# Designing a Minibinder against an Ester Cyclase from *Candidatus Nitrosocosmicus arcticus*

The target is the ester cyclase from *Candidatus Nitrosocosmicus arcticus*.

Target sequence: MLVVTLNIQLSFLLRWIFVSSIDLMKLSSRKNRQEIFYNLILEINNHQINRILSMVTDEILIKSDGFGRRKGKIIVNNFLSEVFLSFPDFCMKPLTLCYSNNNHGIVMSEINVAGQQLGLFMGNPPSDKRFSINSVFVFEFDELMKVKMIRIYYDSKLMFRQLEILNV

Starting binder, 66 residues: DNFYRGEARFESSDDPNIRYIILIDEERDENGDIWQIERPARLVRIGEGEPDMFTTTTKIRKIQSA

All structures here are computed models, and each change in binding was judged by a structure prediction model's own confidence in the interface, never by a laboratory measurement.

## The strands facing Glu110 and Met108

The first mutant carried Phe10Trp, in strand 1 of the binder. Computationally, it bound comparably to the starting binder, which remained the best design so far. Phe10 had packed against the target's Glu110. Trp10 kept that contact and added Val136, while the binder's Tyr4 also came to rest on Arg69 of the target. One aromatic ring replaced another, which may be why so little changed.

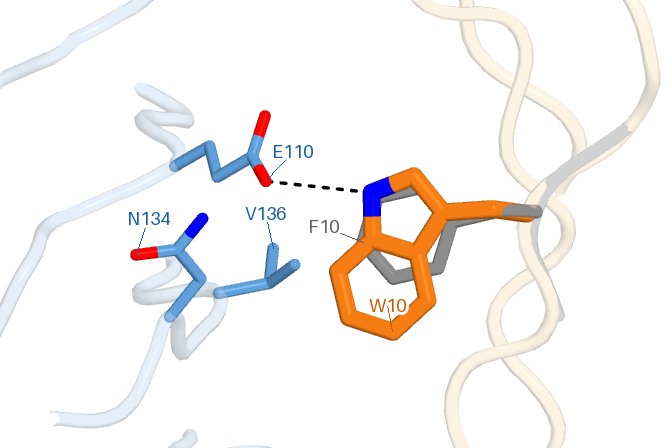
Phe10Trp beside target residues Glu110, Asn134 and Val136, with the old side chain in gray, the new one in orange and the target in blue. The close-ups each come from a single predicted structure, whose polar contacts are dashed; the text follows the consensus of the predictions, so the two can differ.

The next mutant combined two substitutions, Arg19Phe in strand 2 and Leu43Ile in strand 3. Binding was predicted to drop, so the starting binder was kept. Arg19 had formed a salt bridge with the target's Glu110, and Phe19 held no steady contact at all. Leu43 had packed on Thr96, Cys98 and Met108, whereas Ile43 kept only Met108. An uncharged ring cannot replace a charge pair, which probably contributed, but the two substitutions were not tested apart.

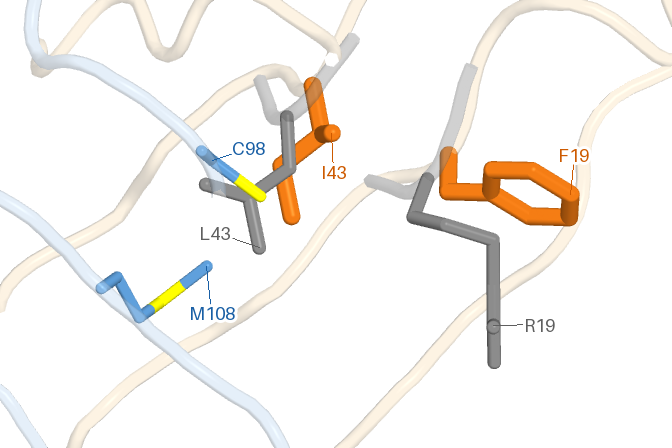
Arg19Phe and Leu43Ile, with the old binder laid onto the new pose, near target residues Cys98 and Met108.

## The Lys63 to Tyr153 surface and its surroundings

Two substitutions came together again in the following mutant: Tyr4Trp in strand 1 and Thr55Val in strand 4. Introduced into this binder, the pair was predicted to be an improvement for binding, and the mutant became the best design so far. Tyr4 had packed on the target's Lys63, Ser64, Gly68 and Arg151. Trp4 kept all four and also reached Asp65, Arg69, Ile152 and Tyr153. Thr55 had made no steady contact, while Val55 formed a hydrogen bond to Asn102 through its backbone. The larger aromatic surface of tryptophan likely helped, though the share owed to each substitution is unknown.

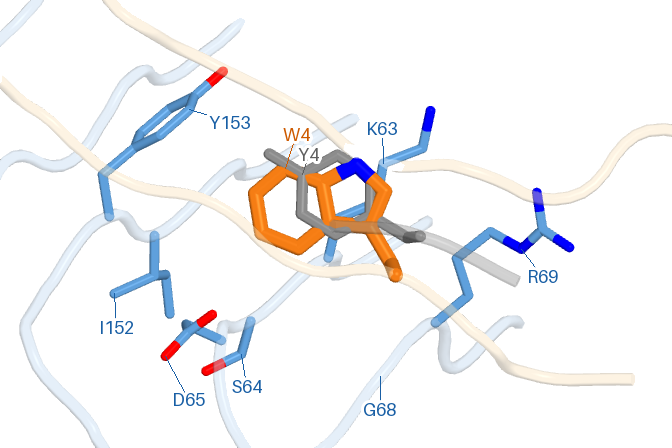
Tyr4Trp among target residues Lys63, Ser64, Asp65, Gly68, Arg69, Ile152 and Tyr153.

On that background, a mutant took Glu27Met in strand 2 and Glu50Phe in strand 4. Computationally, it bound far less favorably than the best design so far, which stayed in place. Glu27 had formed salt bridges with Lys63 and Arg69 of the target, and Glu50 had hydrogen-bonded to Gln34 and Tyr99 while packing on Leu97 and Tyr99. The model did not settle on a trustworthy pose for the mutant, so its new contacts cannot be read. Both substitutions removed a negative charge, and at position 27 that charge had faced two positive ones, a plausible source of the loss. The pair leaves the blame undivided.

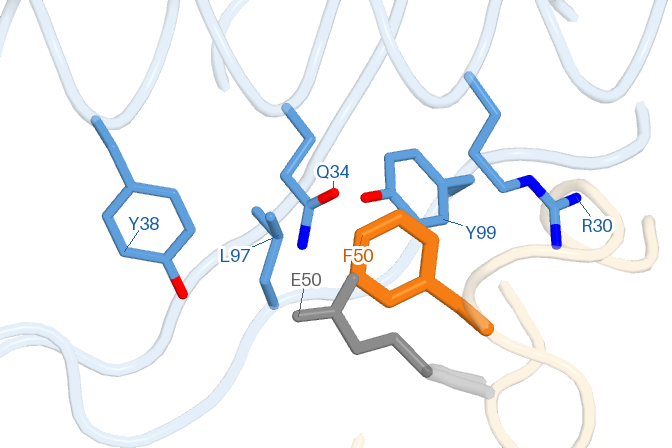
Glu50Phe, laid onto the earlier design's pose, near target residues Arg30, Gln34, Tyr38, Leu97 and Tyr99.

Another double mutant placed lysines at two neighboring sites, Ala8Lys in strand 1 and Leu23Lys in strand 2. Its binding was predicted to fall sharply, and the best design so far did not change. Ala8 had packed on the target's Val136, and Leu23 on Tyr153. Again no reliable pose emerged. Long, charged side chains are a poor match for nonpolar contacts like these, which may explain the result, although either lysine alone might have been enough.

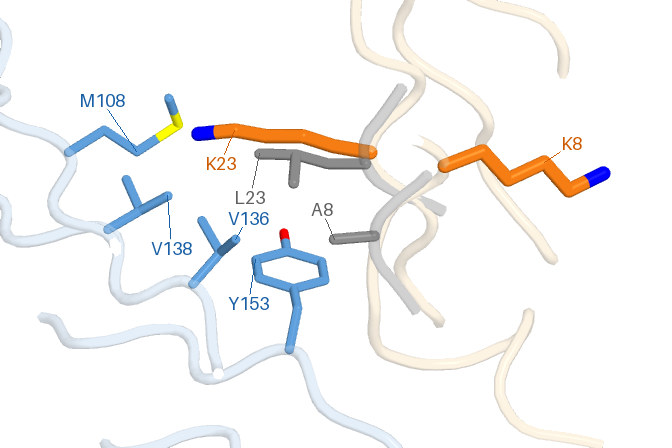
Ala8Lys and Leu23Lys, laid onto the earlier design's pose, near target residues Met108, Val136, Val138 and Tyr153.

## Strand 4 against the target's Leu97 and Tyr99

Pro51Asn was made alone, at the start of strand 4. Introduced into this binder, it was predicted to be an improvement for binding, and the mutant became the new best design so far. Pro51 had packed on the target's Cys98 and shared a backbone hydrogen bond with Tyr99. Asn51 kept both contacts and added backbone pairing with Leu97. Gly49 of the binder also paired with Leu97 through its backbone, and Ile46 packed on Tyr99, while Glu50 lost its packing on Leu97. The fuller backbone pairing between the two chains is the likeliest reason for the gain.

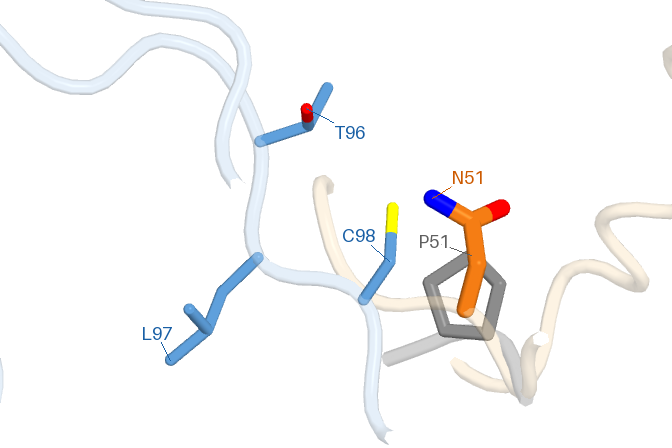
Pro51Asn beside target residues Thr96, Leu97 and Cys98.

## Strand 1 revisited

The next mutant joined Trp4His in strand 1 with Arg39Asp in strand 3. Computationally, it bound far less favorably than the best design so far, which was retained. Trp4 had covered eight target residues, from Lys63 and Ser64 across to Ile152 and Tyr153. Arg39 had packed on Arg151 despite the like charges. No dependable pose was predicted for the mutant. Histidine offers a much smaller aromatic surface than tryptophan, which may account for much of the loss. Aspartate should have suited Arg151 better by charge, but the pairing hides any effect of its own.

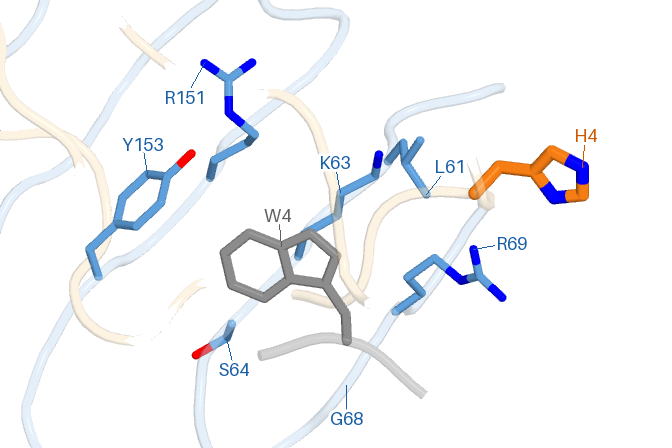
Trp4His, laid onto the earlier design's pose, near target residues Leu61, Lys63, Ser64, Gly68, Arg69, Arg151 and Tyr153.

Position 10 was then changed a second time, with Phe10Tyr. Predicted binding stayed level, and the best design so far stood. Phe10 had packed on the target's Glu110 and Val136. Tyr10 kept Glu110, gained a hydrogen bond to it and let go of Val136, which the binder's Leu23 now touched. Asp1 and Arg28 lost their backbone hydrogen bonds to Arg69. The new polar contact may simply have offset what was given up.

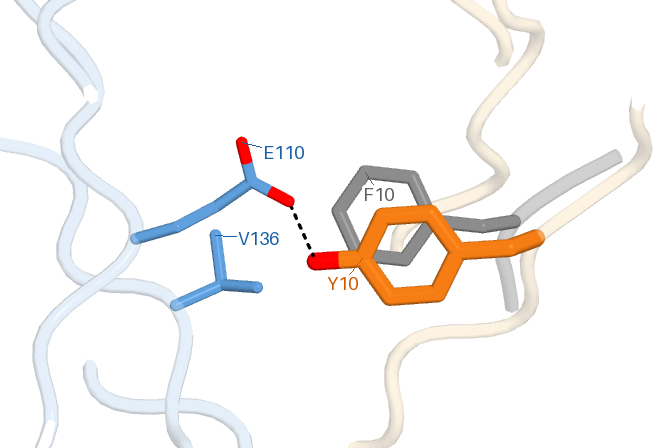
Phe10Tyr beside target residues Glu110 and Val136.

## Strand 4 from Arg30 to Asn101

Met53His changed a residue in the middle of strand 4. Introduced into this binder, it was predicted to be a setback for binding, so the best design so far was left as it was. Met53 had paired through its backbone with the target's Tyr99 and Asn101 and had packed on Ser100 and Met108. His53 only grazed Tyr99 and Asn101. Histidine is more polar than methionine and probably suits the contact with Met108 less well, and the backbone pairing was lost too.

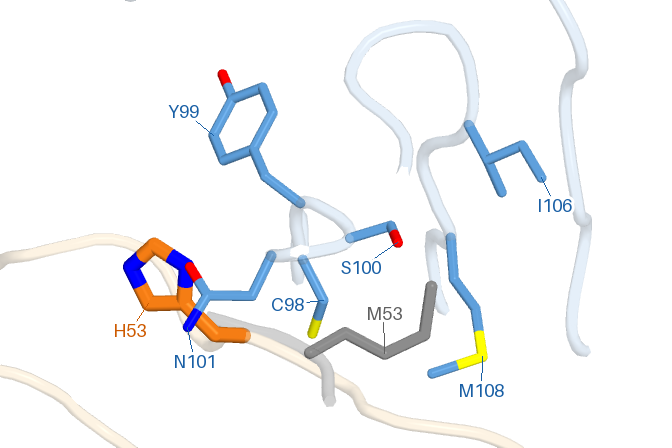
Met53His among target residues Cys98, Tyr99, Ser100, Asn101, Ile106 and Met108.

The residues on either side of Asn51 were changed together in a mutant with Glu50Ile and Asp52Asn. Computationally, it bound comparably to the best design so far, which was not replaced. Glu50 had hydrogen-bonded to the target's Gln34 and Tyr99 and packed on Tyr99; Ile50 kept only the packing. Asp52 had formed a salt bridge with Arg30, and Asn52 held a hydrogen bond to the same residue. The contacts that survived at both sites may have been enough.

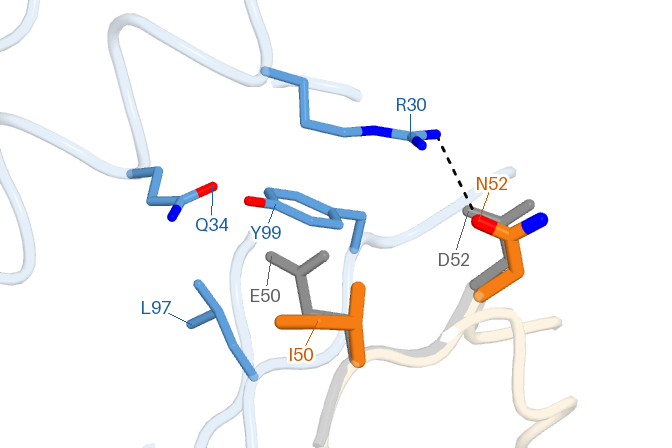
Glu50Ile and Asp52Asn near target residues Arg30, Gln34, Leu97 and Tyr99.

Asp52Arg then reversed the charge at position 52. Predicted binding stayed level, and the best design so far was unchanged. The salt bridge with the target's Arg30 gave way to two like charges close together, while Arg52 packed on Asn101. A poorer charge match would ordinarily be expected to cost something. The new packing may have made up for it, but the contacts do not settle the question.

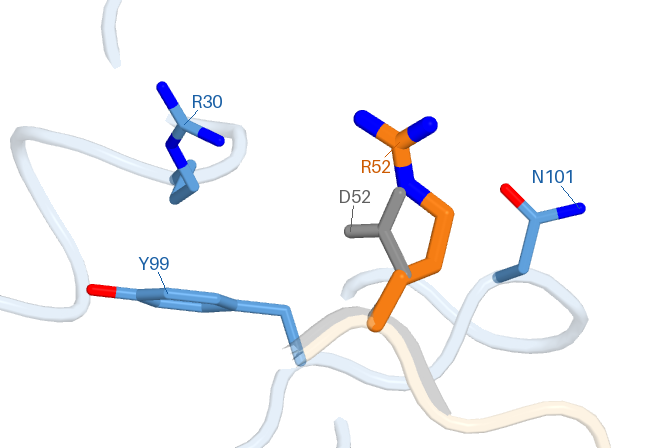
Asp52Arg near target residues Arg30, Tyr99 and Asn101.

## Strand 3 and the outlying positions

Ala41Val enlarged a small side chain in strand 3. Introduced into this binder, it was predicted to be a neutral change for binding, and the best design so far held its place. Ala41 had made no steady contact with the target, and Val41 made only a glancing one with Met108. So slight a contact probably had little to offer.

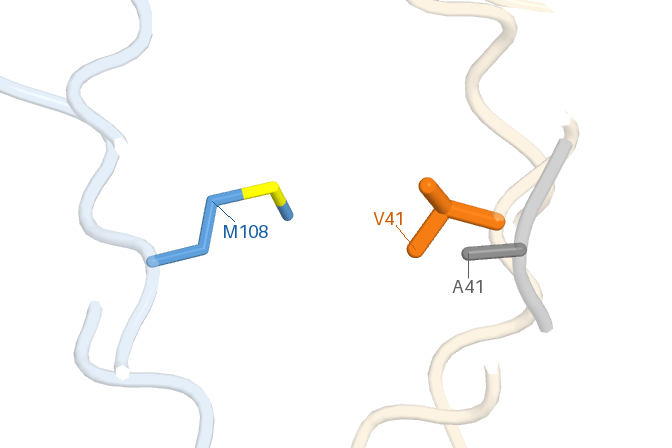
Ala41Val near target residue Met108.

Glu7Arg, in strand 1, swapped a negative charge for a positive one. Computationally, the mutant bound comparably to the best design so far, which was kept. Both Glu7 and Arg7 merely brushed the target's Tyr153, so the charge at this position probably has little to act on.

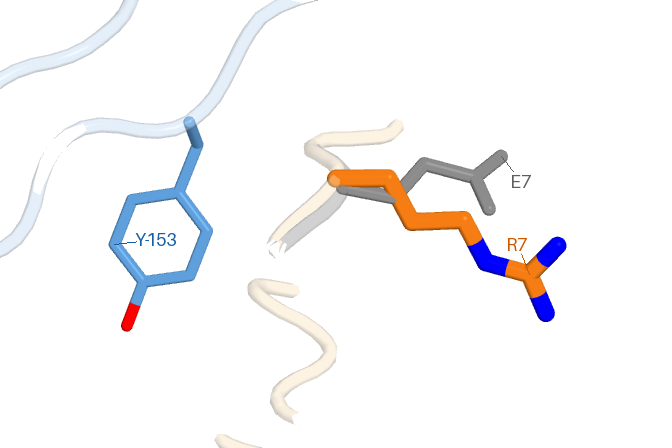
Glu7Arg near target residue Tyr153.

Ile60Val made a small trim in strand 5. Predicted binding stayed level, with no change to the best design so far. Neither side chain had a steady contact with the target, which fits the result.

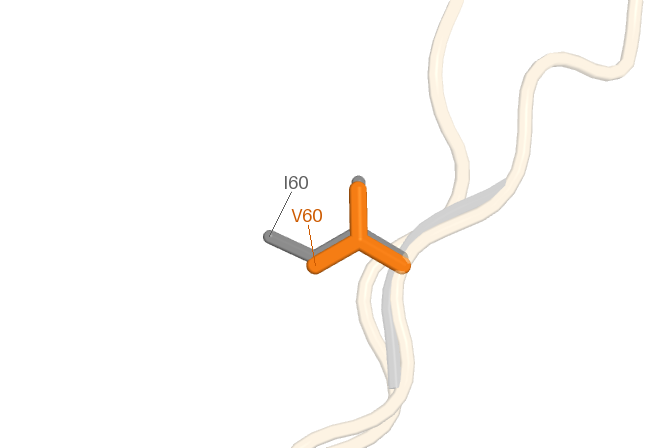
Ile60Val, with no target residue close enough to be drawn.

## The middle of strand 2 and the N-terminal loop

Ile21Ala shortened a side chain in strand 2. Introduced into this binder, it was predicted to be a severe setback for binding, and the best design so far remained. Ile21 had packed on the target's Met108 and Val136. The mutant gave no pose that could be trusted. Alanine has far less nonpolar surface to offer those two residues, and since this substitution was made alone, the predicted loss belongs to it.

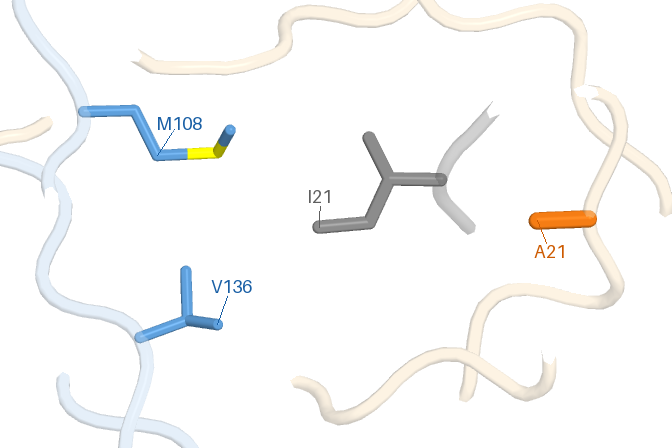
Ile21Ala, laid onto the earlier design's pose, near target residues Met108 and Val136.

Phe3Asn altered the loop before strand 1. Computationally, the mutant bound comparably to the best design so far, which was not displaced. Phe3 had only skimmed the target's Arg69. Asn3 packed on it and hydrogen-bonded to it through both backbone and side chain. In exchange, Asp1 and Asn2 lost their backbone hydrogen bonds to Arg69, and Trp4 lost its packing there. One set of contacts with Arg69 seems to have replaced another.

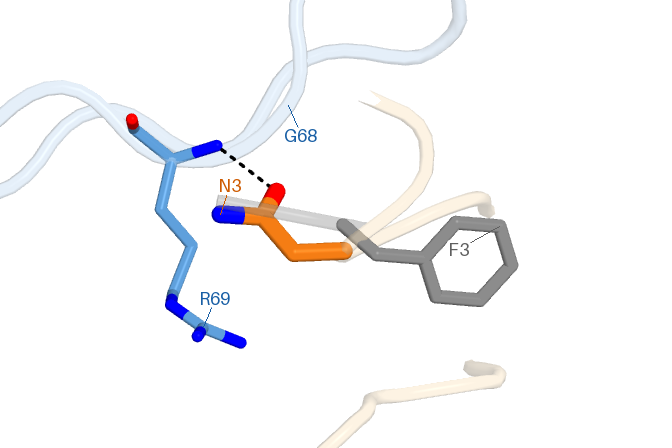
Phe3Asn beside target residues Gly68 and Arg69.

## The complete interface

The overall best design was the one with Tyr4Trp, Thr55Val and Pro51Asn, predicted to bind far better than the starting binder.

Best design: DNFWRGEARFESSDDPNIRYIILIDEERDENGDIWQIERPARLVRIGEGENDMFVTTTKIRKIQSA

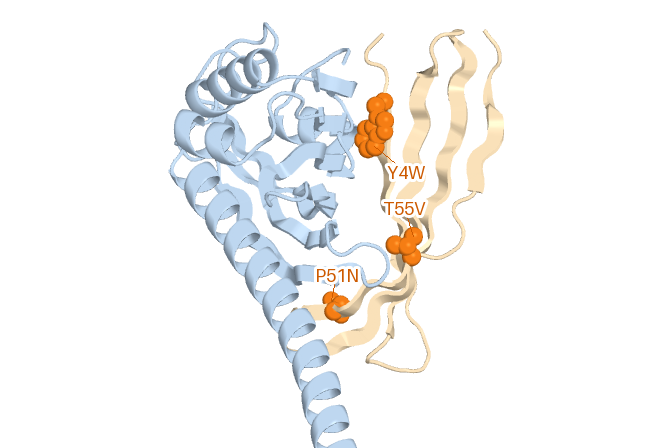
The whole complex, with the target in pale blue, the binder in pale orange and the side chains that differ from the start as orange spheres.

## What this target wants from a binder

The predictions favor a broad aromatic side chain at position 4, lying across the target's Lys63 to Arg69 stretch and Arg151 to Tyr153. Tryptophan is the best choice seen, though it was only ever tested alongside other changes. The clearest single requirement is a bulky nonpolar residue at position 21, against Met108 and Val136. Positions 8 and 23 also appear to call for nonpolar side chains, and lysines there are best avoided, at least as a pair.

In strand 4, asparagine is favored over proline at position 51, where backbone pairing with Leu97 and Tyr99 matters, and methionine over histidine at position 53. Glutamate at position 27 is worth keeping opposite Lys63 and Arg69, and arginine at position 19 opposite Glu110, but the evidence for both comes from double mutants. Position 50 accepted isoleucine alongside Asp52Asn, so its glutamate does not look essential.

Other positions leave room for choice. Position 10 accepted three aromatic residues, and position 52 tolerated even a reversed charge. Positions 3, 7, 41 and 60 each took the one substitution tried with little predicted effect, which makes them reasonable places to adjust other properties of the binder.